Mutating a minibinder against the Sin1 PH domain

The target was the SIN1-type PH domain of Sin1, a subunit of target of rapamycin complex 2 in Schizosaccharomyces pombe.

Target sequence: TYQEFLVWKRQPVSFMGRHERLLAIDGEYVHIMPSESKNIFETPKTSSIHAGSIILCKQSKKSPCNFKMIVSKNRETKRYDFEVLSALEAAIIVSRIRALMN

Starting binder: MSREEKRRVIRRALRRAAEAFERHPRAPVFIFVRRELLEDEELREEFIRGLRELVERGARLIVRLRDPDGRVQVIRLGRDNLDFRAFR

Folding the sequences together gives this model.
Amino acid sequence: TYQEFLVWKRQPVSFMGRHERLLAIDGEYVHIMPSESKNIFETPKTSSIHAGSIILCKQSKKSPCNFKMIVSKNRETKRYDFEVLSALEAAIIVSRIRALMN
Amino acid sequence: MSREEKRRVIRRALRRAAEAFERHPRAPVFIFVRRELLEDEELREEFIRGLRELVERGARLIVRLRDPDGRVQVIRLGRDNLDFRAFR
């Protein structure tokens, strides 16, 4: 039920602009937060995305270590582009997120 | 870091956790803590008291406890799990 994955959030402008993140799946939510803390005790800034707001989650065919997630909330859309260490891990994440969407 | 500075860090983190809970009451609140904080008994009990208060208000917490060797334990707290023994 609870799973964590280390991912790199890609930036639209530069390949050097990817940021390491922790992606956690728990219950009906996908959470994106910093992968580590700079303080001994911290409440990290977390984007908590309810599965009902996810309209697409897909592994890239051309770059299988990549996947995208498109979220729709309040008539706006936001696109997340992630990279992981392996095609298998990308497939696992996408499968789990798609399962929540159903 | 002095004990007083650590107390300020604890209070700030607990305040932010409460704000996160209030903003999104159905979502869990993530908390990062290092084992080093829990070695001081007074700070440990303030940390635990703060977490208990949040759970009693209805929060679900996912606490990532980082040991000195870098290992992370994930502790889920909520209405059906008020076991704080991992922090002691």

All structures and changes in binding described here were computed, not measured.

Round 1 made V9L/R16Q/A17S/P28H in the binder. On its first helix, V9 had touched target F41 while R16 and A17 lay against target T43, and the loop residue P28 rested on target H31. The mutations made predicted binding slightly weaker, so the starting design remained the incumbent, the best so far. L9 moved to target I40, Q16 stayed on T43, and S17 and H28 formed hydrogen bonds to target T43 and D26, respectively. These may not have repaid the loss of binder L14's contact with F41 and binder R60's salt bridge to D26.

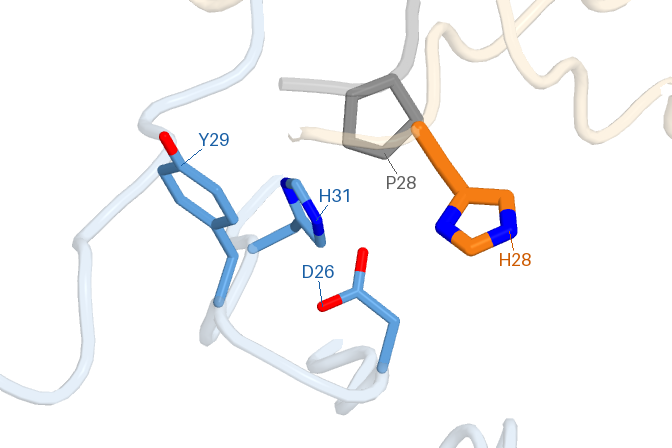
P28H near target D26, Y29 and H31, with the old side chain in gray, the new one in orange and target residues in blue. In every panel, a dashed line is a polar contact in that particular model; the text follows the consensus of the predictions, so the two can differ.

Round 2 tried I10F/F30D/R64N. Binder I10 had touched target F41, F30 had sat among target Y2, A24, H31, M33 and P44, and R64 had met target L22 and paired with E4. Judged against the incumbent, the variant's predicted hold was far looser. No reliable bound structure emerged, so its contacts are unknown. Putting a charged aspartate in the largely nonpolar site of F30 is a plausible cause, though the other mutations may have contributed.

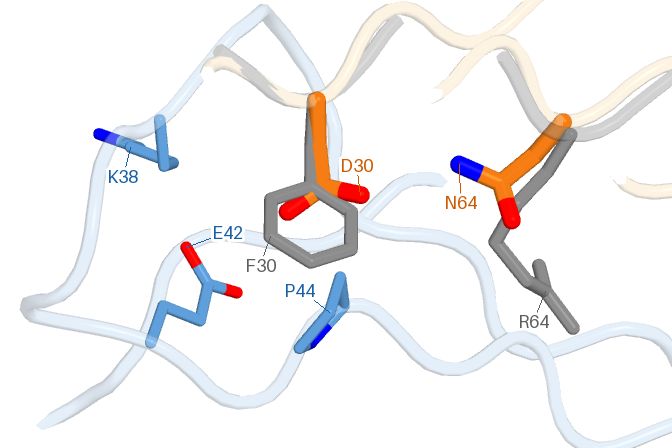
F30D and R64N, with the old binder laid onto the new pose near target K38, E42 and P44.

Round 3 tested I10L/P28S/F32R. Binder I10 and P28 had contacted target F41 and H31, and F32 had lain across target M33, E36, S37 and P44. With these mutations, the complex was predicted to form less readily. R32 kept the backbone hydrogen bond to target E42 and added a salt bridge to E36, and S28 bonded to target D26. But the binder shifted, and its positions 9, 10 and 13 came away from F41. The new polar contacts were probably a poor trade for that hydrophobic packing.

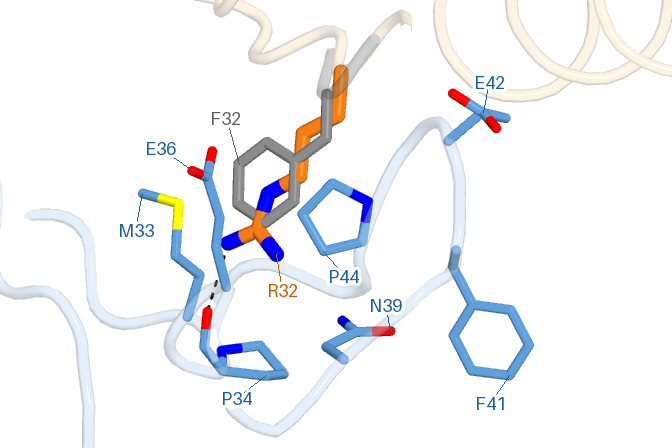
F32R among target M33, P34, E36, E42 and P44.

Round 4 introduced K6F/V9Y/I31K. Binder K6 had leaned on target I40, and V9 and I31 on target F41. The set was predicted to make the binder bind far worse. F6 still met I40, Y9 hydrogen-bonded to target N39, and K31 reached target T43 while lying against F41, which lost touch with binder L14. Burying a charge beside that aromatic ring may have been costly, although I31K was not tested alone.

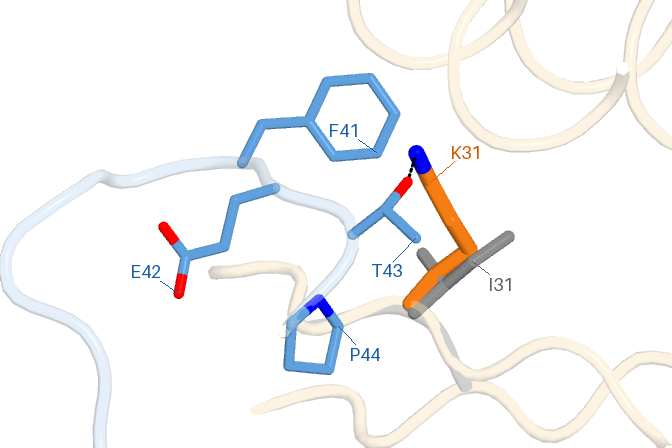
I31K beside target F41, E42, T43 and P44.

Round 5 made the single mutation A27P, in a binder loop where alanine had touched target Y29. The predicted effect was a tighter hold, and the variant became the incumbent. P27 kept Y29 and also reached target S48. Binder F30 gained target T46, and binder R60 switched its salt bridge from target D26 to E28 as I62 and R76 also let go of D26. Proline restricts the backbone, so it may have steadied the loop while offering more surface to the target.

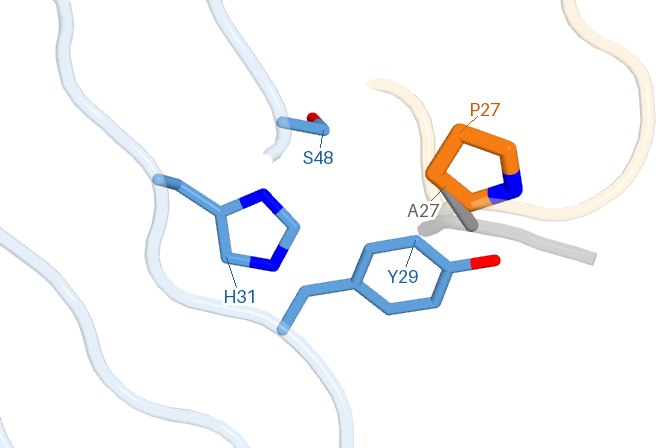
A27P beside target Y29, H31 and S48.

Round 6 tried V9I/I75L/F84L. Binder V9 had contacted target F41, while I75 and F84 had no lasting contact with the target. The expected effect was neither stronger nor weaker binding, and the incumbent stayed. I9 spanned target I40 and F41, and both leucines remained off the interface. The slightly larger side chain at position 9 apparently fitted without adding much in this combination.

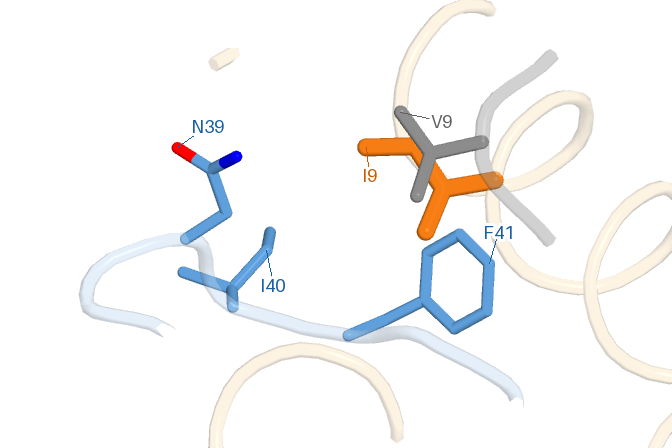
V9I beside target N39, I40 and F41.

Round 7 changed the same valine, next to target F41, with V9Q alone. This made predicted binding no different, and it was not kept. Q9 hydrogen-bonded to target N39 and to the backbone of I40 and F41. These bonds plausibly made up for the lost nonpolar contact, suggesting that the position accepts either chemistry.

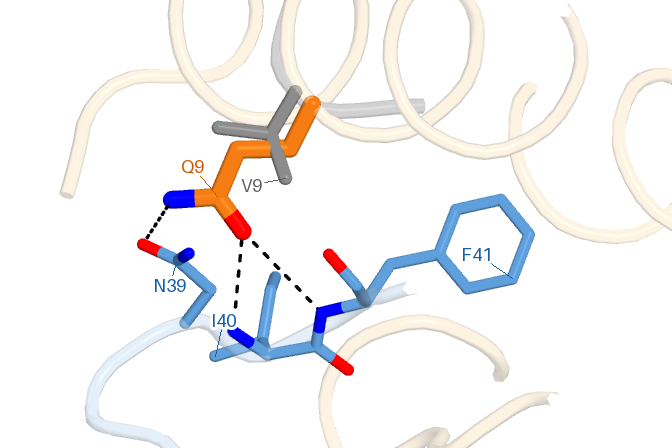
V9Q beside target N39, I40 and F41.

Round 8 tested M1W/I31F/R60N. Binder M1 had grazed target I40, I31 had pressed on F41, and R60 had paired with target E28. Compared with the incumbent, the modelled hold was neither firmer nor looser, so nothing was carried forward. W1 only brushed the target loop, F31 kept the contact with F41, and N60 lost the salt bridge. That ion pair seemed dispensable, and position 31 appeared to have room for a larger hydrophobic residue.

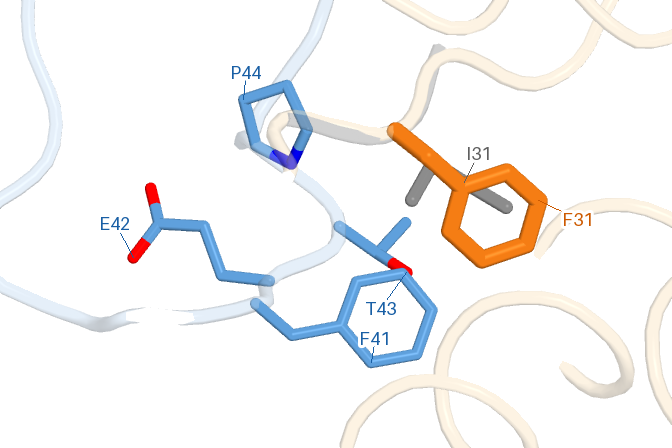
I31F beside target F41, E42, T43 and P44.

Round 9 introduced A13K/P27L/R64H. Binder A13 had nestled against target F41 and E42, with a backbone hydrogen bond to T43. P27 had touched target Y29 and S48, and R64 target E4 and L22. Upon these mutations, the complex was predicted to form far less readily. The binder could not be placed with confidence, so no contacts explain the result. Lysine may have been too large for the alanine's space, or losing the proline or the salt bridge to E4 may have mattered.

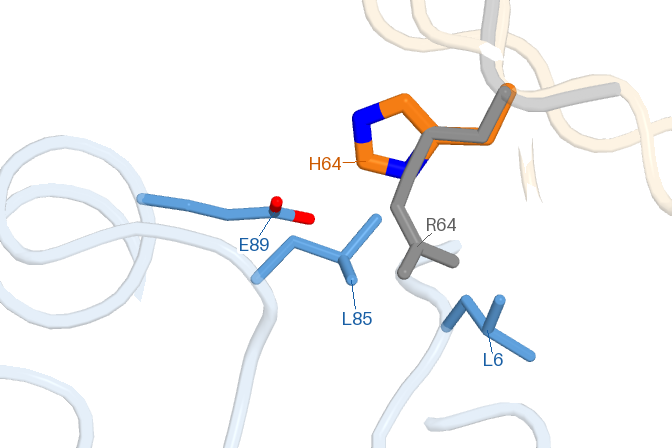
R64H, with the old binder laid onto the new pose near target L6, L85 and E89.

Round 10 made R26W/I31V/F32V/V33Y. Binder R26 had only skimmed target Y29. On the first strand, I31 and V33 had touched target F41, and F32 had covered target M33, S37 and P44. In the prediction, the mutations made the binder bind worse. W26 remained marginal. V32 kept its backbone bond to target E42 but lost M33, while V31 and Y33 left F41 for E42, the valine only faintly. Thinner packing around M33 and F41 is a likely reason.

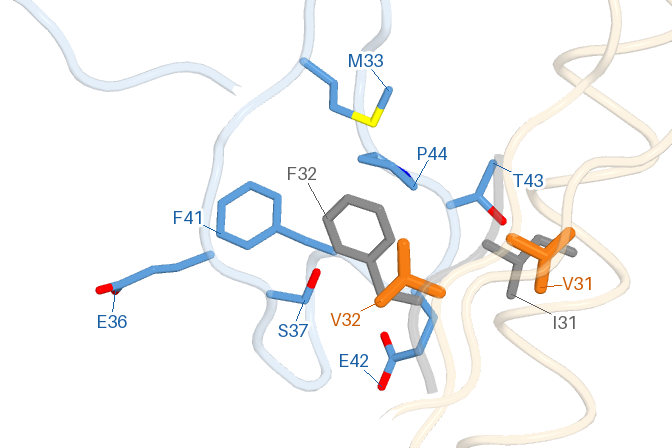
F32V and I31V among target M33, S37, F41, E42 and P44.

Round 11 tried K6L/I10V/P27A/I62V. Binder K6 had touched target I40, I10 had lightly met F41, P27 had rested on Y29 and S48, and I62 on Y2. The computed hold was neither tighter nor looser, and the incumbent stood. L6 made little contact with I40, V10 settled against F41, V62 kept Y2, and A27 lost S48. Undoing the proline might have been expected to cost something after round 5. The other mutations, or a new salt bridge from binder R66 to target E36, may have compensated.

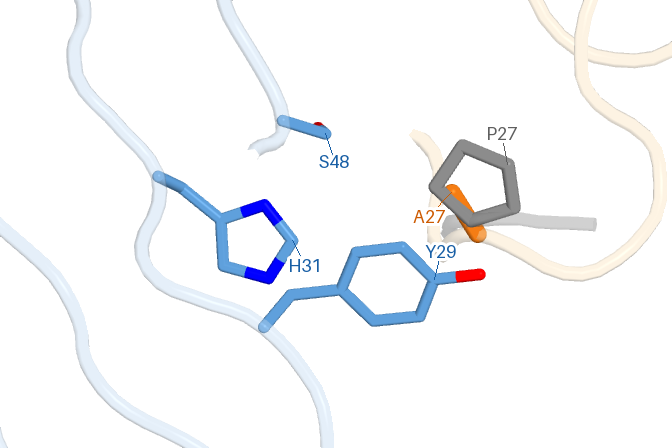
P27A beside target Y29, H31 and S48.

Round 12 tested V9I/F47L/L65I. Binder V9 and F47, on the first and third helices, had both contacted target F41, and L65 had no stable target contact. The predicted effect was slightly stronger binding, and this became the incumbent. I9 added target I40, L47 still met F41, and I65 stayed off the interface. The fit around F41 may have improved subtly, but V9I had made the same contacts in round 6 without a gain, so no single mutation can take the credit.

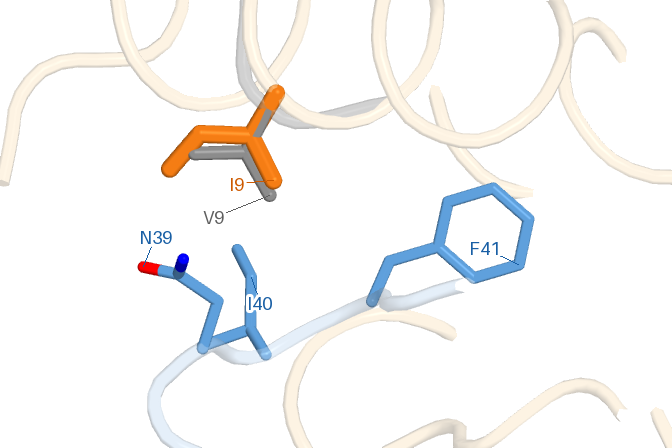
V9I with target N39, I40 and F41.

Round 13 made I9Q alone, replacing the binder isoleucine that lay against target I40 and F41. It left predicted binding no different, so I9 stayed. Q9 hydrogen-bonded to target N39 and the backbone of I40. As in round 7, polar bonds seemed an even exchange for hydrophobic contact here.

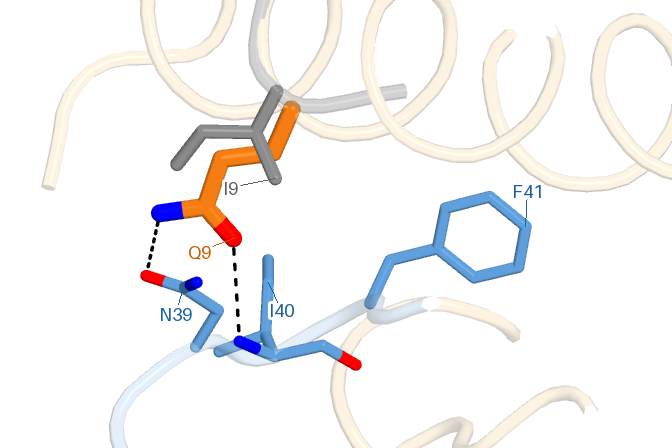
I9Q beside target N39, I40 and F41.

Round 14 combined I9Q/V33A/L37A/I65L. Binder I9 and L37 had each touched target I40 and F41, V33 had touched F41, and I65 had no steady partner on the target. Against the incumbent, the predicted hold was slightly firmer, and the variant was kept. Q9 again bonded to target N39 and the I40 backbone, A33 retained F41, A37 kept only I40, and the restored L65 stayed off the target. Binder R16 gained a salt bridge to target E42. Since I9Q alone had been neutral, the alanines may have helped by letting the target loop settle, though their effect was not isolated.

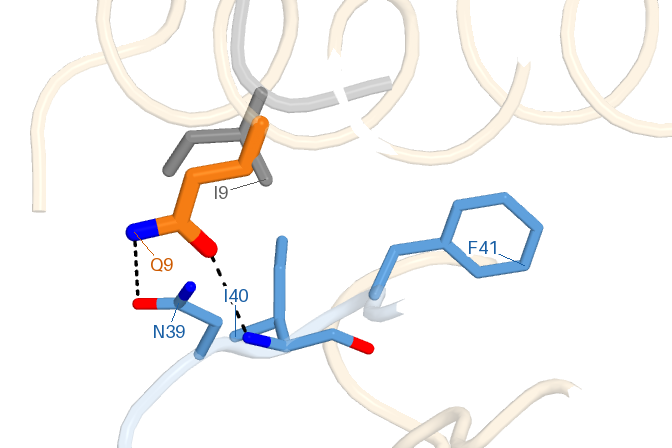
I9Q with target N39, I40 and F41.

The round 14 variant was the best overall. It differed from the start by V9Q/A27P/V33A/L37A/F47L and was predicted to bind far better, with a confidently modelled interface.

Final binder: MSREEKRRQIRRALRRAAEAFERHPRPPVFIFARREALEDEELREELIRGLRELVERGARLIVRLRDPDGRVQVIRLGRDNLDFRAFR

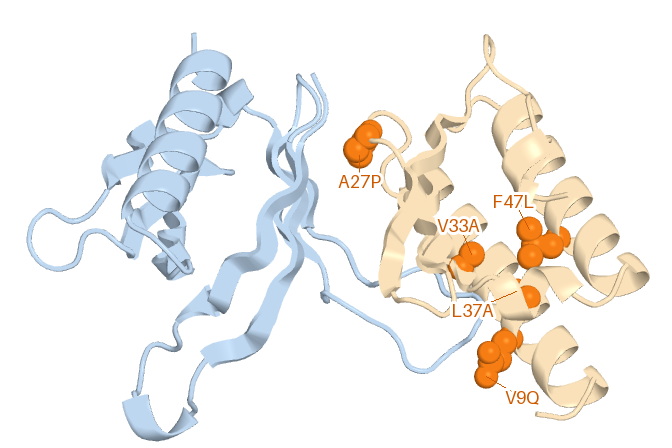
The whole final complex, with the target in pale blue, the binder in pale orange and side chains that differ from the start as orange spheres.

The predictions favored a binder that wraps the target's I40 and F41 in nonpolar side chains. Binder I10, A13, L14, I31, A33 and L47 surrounded F41, and A37 met I40, while the backbone of F32 and R34 paired with target E42 and I40. Small residues sufficed at binder positions 33 and 37, and position 9 accepted valine, isoleucine or glutamine. The favored designs also kept phenylalanines at 30 and 32 over the target patch around M33 and P44, proline at 27 against target Y29 and S48, and arginine at 64 opposite target E4.

The predictions disfavored variants that put a charge at binder position 13, 30, 31 or 32, replaced R64, or shrank 31 and 32 while enlarging 33, although each of these changes came with others. Extra hydrogen bonds and salt bridges did not rescue the predicted binding of variants that lost much of their packing around target F41.